The target is a HIT (histidine triad) family protein from Weissella, or possibly one domain of it. Its site consists of helical surface and adjoining loops, and faces a 64-residue minibinder.

Target sequence: MTEMPMRVGCFYCEHNAEQDSKMTAITSLSVSTVYLNHDQTYAGRVIVALNWHVDEMFELTDGQRNAFFKDVSIVAQVLMDVFWADKINYGIYGDLVSHLHVHMVPKKKSEAGFGEAFTNNPGSIKVISPAQEAARIEQLRKLLEEAADETF

Starting binder: SDEFEITIAELLAMLYELEKKVKNEEDKEKVRELIKAVESGDDDSDEFMYKIRKAMRELGYANR

Predicted complex (target, then binder):
Amino acid sequence: MTEMPMRVGCFYCEHNAEQDSKMTAITSLSVSTVYLNHDQTYAGRVIVALNWHVDEMFELTDGQRNAFFKDVSIVAQVLMDVFWADKINYGIYGDLVSHLHVHMVPKKKSEAGFGEAFTNNPGSIKVISPAQEAARIEQLRKLLEEAADETF
Amino acid sequence: SDEFEITIAELLAMLYELEKKVKNEEDKEKVRELIKAVESGDDDSDEFMYKIRKAMRELGYANR
């Protein structure tokens, strides 16, 4: 077995209170964990974070990189179907948090801002109620686990 | 959840477009079953709507 690198001070690695202030775990996939972002300015925004620390995707083997983006693909399909999205937007923004993670935003043509990149740190923050968050997490957990279990 | 109110007419139009695009009769029949389920009006839950959208995607429904 290969040891999985961890970085002291990385909230993805430590699963600490800083992480808990920003996101809530939905479920784990083959090499990643999916989180619901607390800020729902972009409704349905999730984060797919690799389960060990790399700073850049080129540090992954071909097999690891394929497995990570297979996880991303599963999440994208579920988001598209849950939100009836026209597109999924993907953002990998490592400047402030280096641990490889992908922000994912379902978008519809009818919404303002379609055709523009989503903002990583939007100026206004929209927080859904704890009950709405719990319901969304349970919905997405069930569907992600079902999608991951399906064999083609 | 269904955050957008897709009208029944809009959804049926999407499904009729999909029926024309699918090549084989087996897939056309699957689309017709989706049309019947939507037309019945028996189910409009988030779970039902997810299943419809998923089936459309698997049958090749593509964004414009």

On the target, a helix bearing Q77, M80, D81 and V82 leads into a loop bearing W84, with Q139, K142 and L143 on a nearby helix. All structures and binding effects here are predictions from modelled interfaces, not measurements. Every swap is made in the binder, and each mutant is built on and compared with the incumbent, the best design so far.

Swapping F to M at position 4, I to L at position 6 and K to S at position 54 seems, in the model, to diminish affinity greatly. Binder loop residues F4 and I6 lie against target K108 and E111 and against W84, respectively, while K54 forms a salt bridge with target E150. The mutant cannot be placed reliably, and no one swap can be blamed.

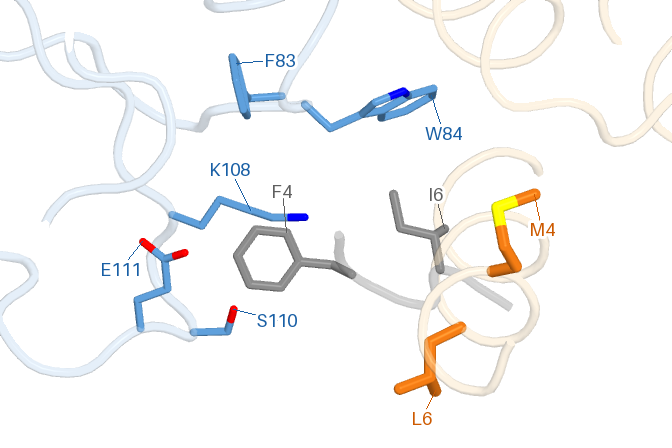
F to M at position 4 and I to L at position 6, overlaid on the earlier pose near target W84, K108 and E111, with old side chains gray, new ones orange and target residues blue. Throughout, dashed lines are the polar contacts of just the one model drawn; some don't hold up in repeat predictions, and the text doesn't count them.

Combining I to Y at position 6, Y to F at position 50 and R to L at position 53 yields a much looser predicted binder. In helix 3, Y50 rests on target D81, V82 and L143, and R53 lies along M80, D81 and W84 while hydrogen-bonding to the A85 backbone. Leucine cannot donate that bond, but with the pose uncertain, this is only one candidate cause.

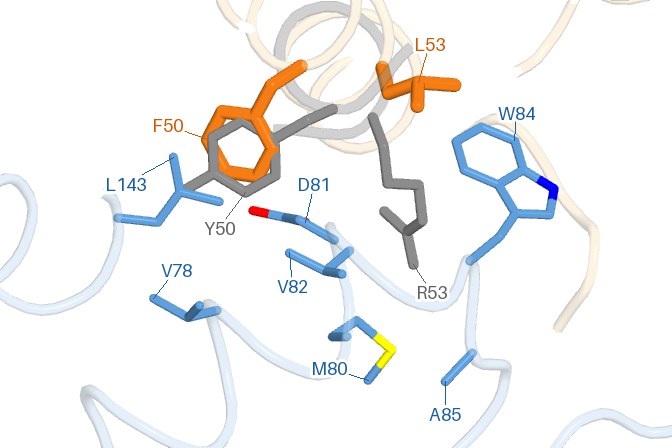
Y to F at position 50 and R to L at position 53, with target D81, V82, W84 and L143.

Swapping D to M at position 2 and F to G at position 4 strengthens predicted binding. Neither new residue holds a steady contact, and the packing of F4 on target K108 and E111 is gone, so contacts do not explain the gain. A more flexible, less acidic loop may settle more easily. This mutant becomes the incumbent.

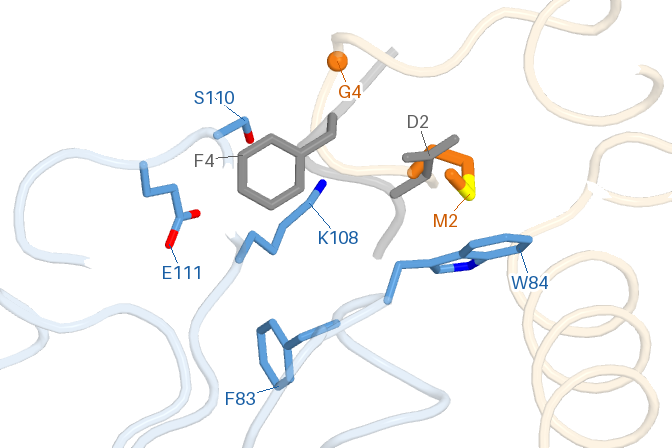
F to G at position 4 and D to M at position 2, with target W84, K108 and E111.

Under I to L at position 6, E to V at position 47 and R to Y at position 57, computed binding is severely impaired. Binder E47 pairs with target K142, and R57 pairs with D81 while hydrogen-bonding to Q77. Neutral replacements cannot keep these salt bridges, although the lack of a dependable pose leaves the cause open.

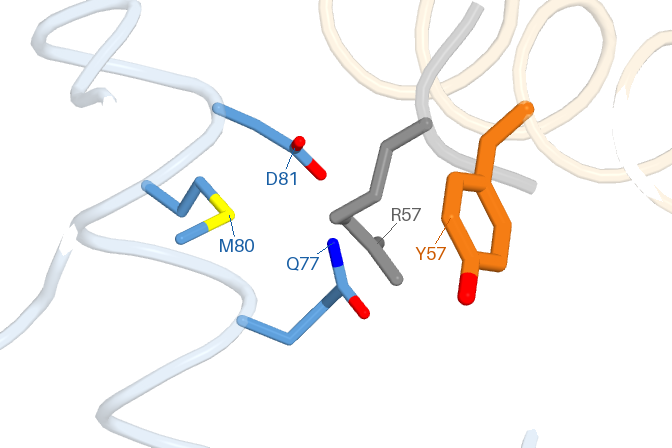
R to Y at position 57, with target Q77, M80 and D81.

Alone, E to A at position 47 is predicted to have little effect on affinity. The salt bridge to target K142 disappears, as does the packing of binder R53 on M80. Both appear dispensable, the bridge perhaps because water competes well for surface charges. The incumbent stays.

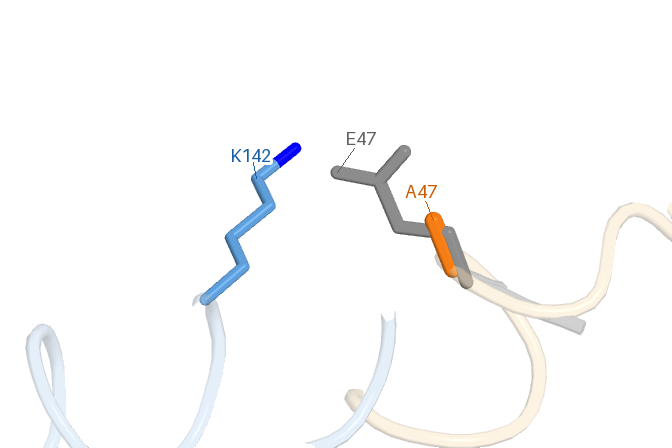
E to A at position 47, with target K142.

The mutant carrying E to L at position 3, R to E at position 53 and K to G at position 54 loses much of its predicted affinity. Binder E3 has no regular partner, but both basic residues lie against target D81. Placing an acid there and a glycine within helix 3 could each do harm, though the model settles on no pose that would show it.

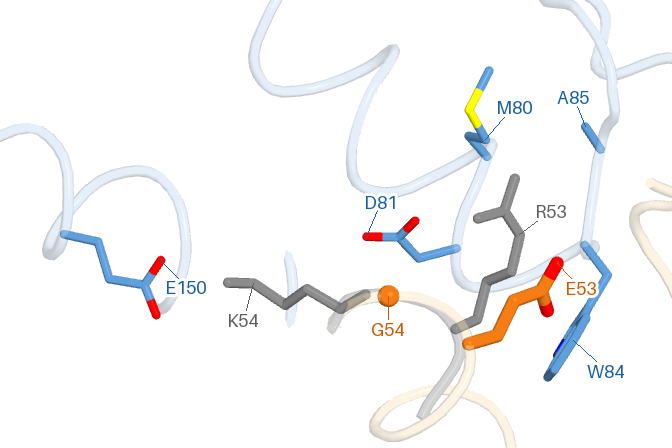
R to E at position 53 and K to G at position 54, overlaid on the earlier pose near target D81, W84 and E150.

Swapping Y to S at position 50 seems to diminish modelled affinity sharply. The tyrosine ring spans target D81, V82 and L143, and without it no convincing complex emerges. Serine is probably too small to cover this largely hydrophobic patch between helices.

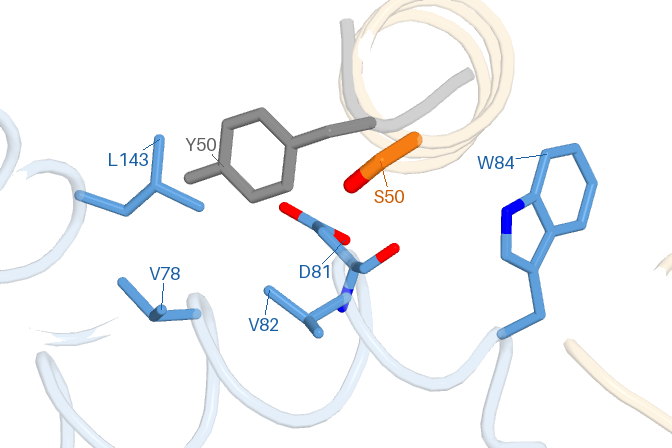
Y to S at position 50, overlaid on the earlier pose near target D81, V82 and L143.

Applied to the incumbent, M to I at position 14 with Y to W at position 50 yields a far looser binder in the prediction. M14, in binder helix 1, contacts target W84. Branched isoleucine may fit poorly there, or tryptophan may crowd V82 and L143; the unresolved pose cannot distinguish these possibilities.

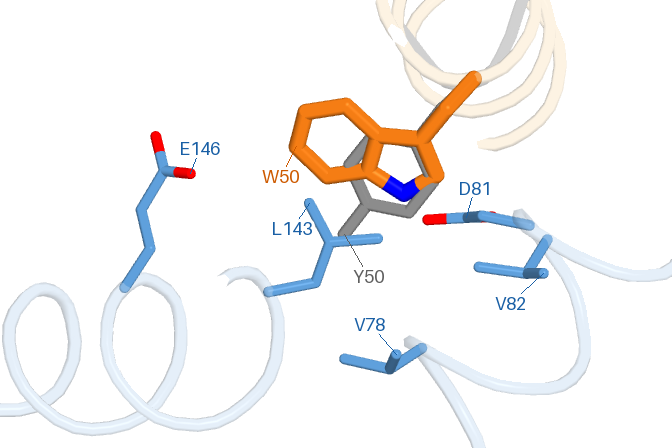
Y to W at position 50, with target D81, V82 and L143.

Swapping E to Q at position 3 and M to Q at position 49 leaves predicted binding essentially unchanged. Binder Q3 grazes target F83, Q49 only brushes the W84 that methionine lay against, and R53 leaves M80. Other hydrophobic residues around W84 may cover for the methionine. Neither swap is kept.

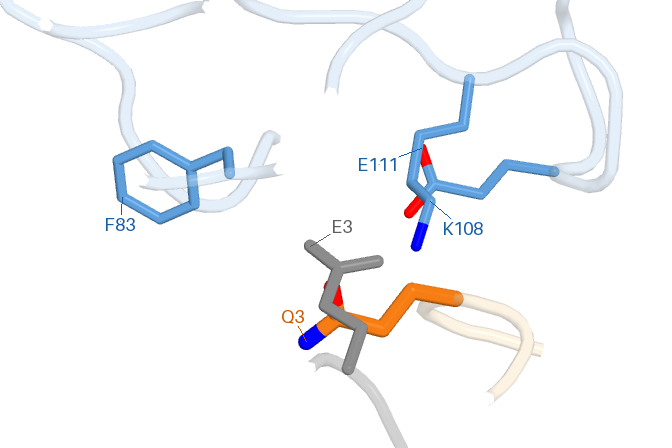
E to Q at position 3, with the old binder overlaid on the new pose near target F83, K108 and E111.

Modelled binding under Y to F at position 50 and R to L at position 57 is badly impaired. The first swap removes a hydroxyl beside target D81, and the second removes the salt bridge to D81 and the hydrogen bond to Q77. Poorer polar pairing is a plausible cause, but the mutant has no trustworthy placement and neither swap is isolated.

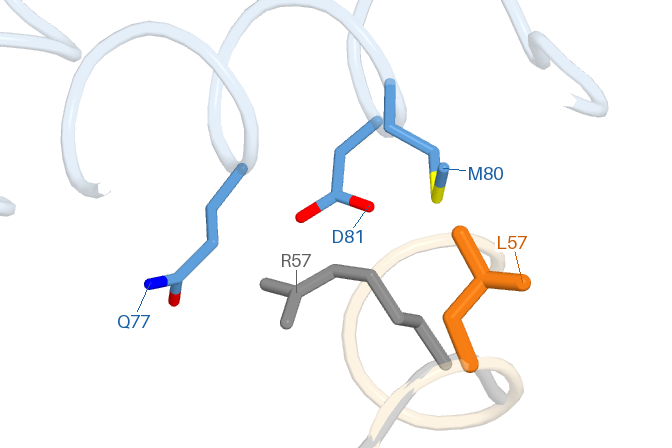
R to L at position 57, overlaid on the earlier pose near target Q77, M80 and D81.

For M to I at position 2, I to Y at position 52 and R to N at position 53, the prediction flags a large affinity loss. Binder M2 has no settled contact and I52 only skims target W84, whereas R53 engages it directly. Asparagine or the bulky tyrosine could disturb this area, but no clear binding mode is found.

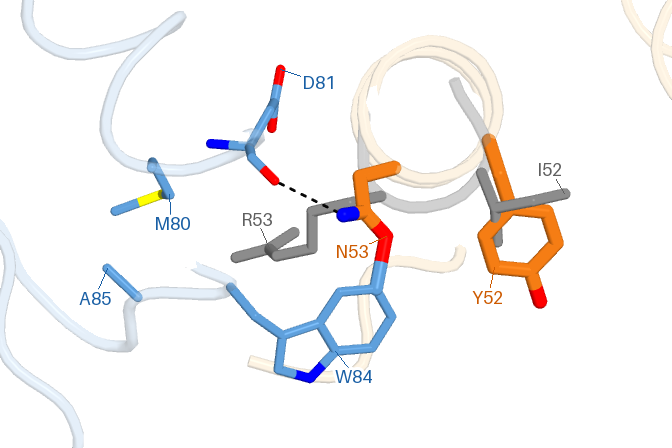
R to N at position 53 and I to Y at position 52, with target M80, D81, W84 and A85.

The mutant with E to Q at position 3 and E to N at position 47 loses heavily in computed affinity. Binder I6 and L11 come away from target W84, and R53 from M80. The K142 salt bridge also goes, but alanine gave that up harmlessly, and Q3 was tolerated earlier. Asparagine, a poor helix former, may unsettle the binder, though it is not tested alone.

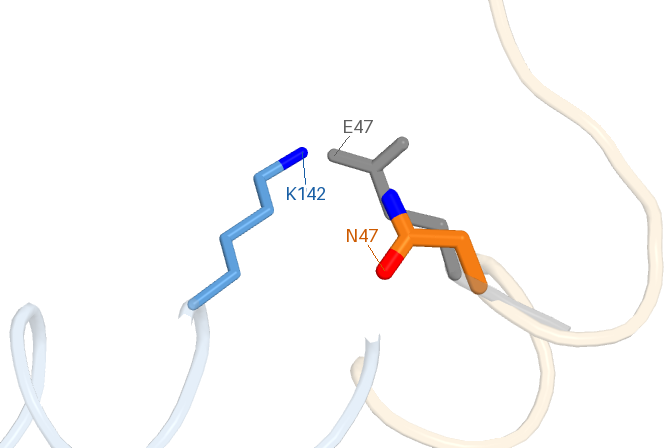
E to N at position 47, with target K142.

Swapping R to Q at position 53 seems to diminish predicted affinity greatly. Arginine reaches across target M80, D81 and W84 to the A85 backbone, and the glutamine mutant finds no secure pose. In this setting, glutamine apparently neither reproduces those contacts nor offers useful alternatives.

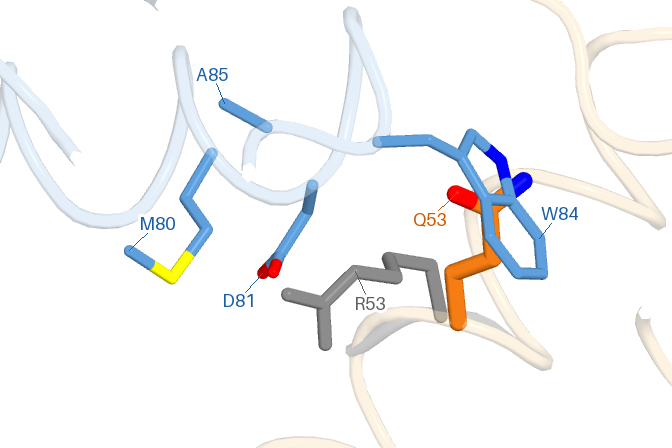
R to Q at position 53, overlaid on the earlier pose near target M80, D81, W84 and A85.

Applied alone, L to A at position 11 yields a tighter predicted binder. Alanine in helix 1 still contacts target W84, while binder M2 now reaches Q132 and R136, and E3 forms a salt bridge with K126. The smaller side chain may let the binder seat itself so that its N-terminal loop engages. This mutant is the new incumbent.

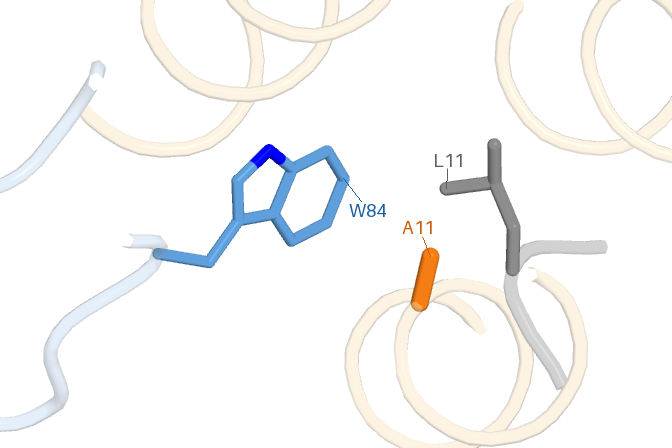
L to A at position 11, with target W84.

Swapping I to P at position 6 weakens modelled binding. Proline keeps the contact with target W84 and binder E5 gains one, but the pose shifts. The new M2 and E3 contacts vanish, and binder E58 approaches the like-charged target E150. In this background, proline's rigid backbone may misdirect the loop.

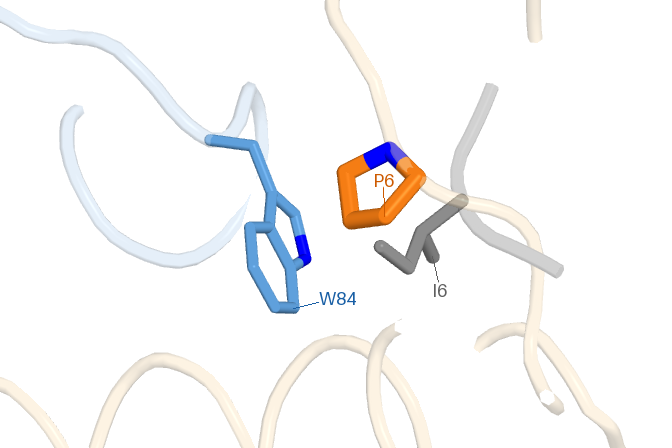
I to P at position 6, with the old binder overlaid on the new pose near target W84.

Predicted binding under E to N at position 3, A to L at position 11 and M to L at position 56 is impaired. Both leucines contact target W84, but N3 merely grazes it and gives up the K126 salt bridge. Binder M2 leaves Q132 and R136, and G4 loses a backbone hydrogen bond to K108. This fits a reversal of the alanine's benefit, although the other swaps may contribute.

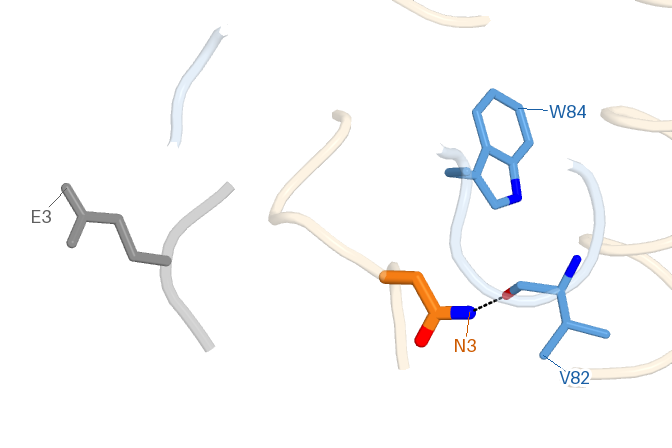
E to N at position 3, with the old binder overlaid on the new pose near target V82 and W84.

For I to P at position 6, D to W at position 46 and R to S at position 53, the prediction flags an affinity gain. Binder W46 lies across target Q139 and L143, where aspartate only skimmed Q139. S53 still contacts D81 and W84, and hydrogen-bonds to the backbone of D81 rather than A85. P6 stays on W84, M2 trades Q132 for A135 and Q139, and E3 adds a backbone hydrogen bond to R136, while M49 loses one to W84. The broad indole and serine's short-range bond may offset or accommodate the proline, which was unfavorable alone, but credit belongs to the combination. All three swaps are kept.

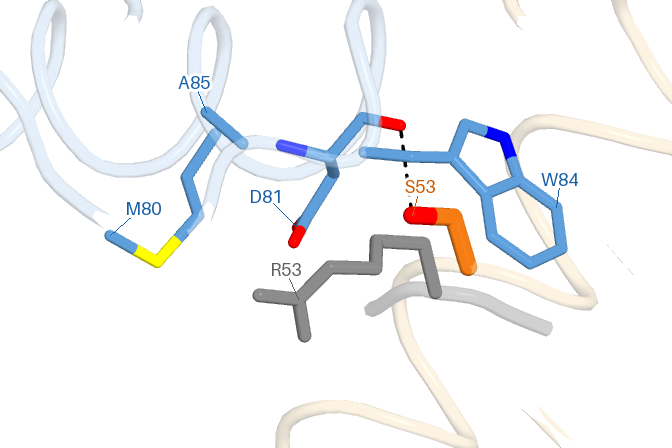
R to S at position 53, with target M80, D81, W84 and A85.

This last mutant is the best overall, with a confidently modelled interface and far better predicted binding than the start. It carries M2, G4, P6, A11, W46 and S53.

Final binder: SMEGEPTIAEALAMLYELEKKVKNEEDKEKVRELIKAVESGDDDSWEFMYKISKAMRELGYANR

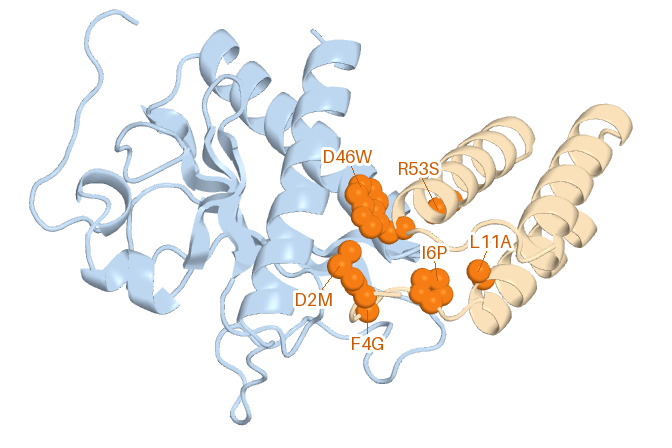
The final complex, with the target pale blue, the binder pale orange and side chains that differ from the start as orange spheres.

The predictions favor a binder that surrounds target W84 with nonpolar side chains at positions 6, 11, 14, 49, 52 and 56, with alanine preferred to leucine at 11 and some latitude at 49. They favor tyrosine at 50 over target D81, V82 and L143, and arginine at 57 beside Q77 and D81, although the latter is never varied alone. The best design also combines tryptophan at 46, against Q139 and L143, with serine at 53 and proline at 6. Its N-terminal loop offers methionine at 2, glycine at 4, and glutamates at 3 and 5 that pair with target K126 and R136.

The salt bridge to target K142 appears optional. The predictions argue against serine at 50, glutamine at 53 and proline at 6 without its companion swaps and, less directly, against asparagine at 47 or stripping the polar groups that face target D81.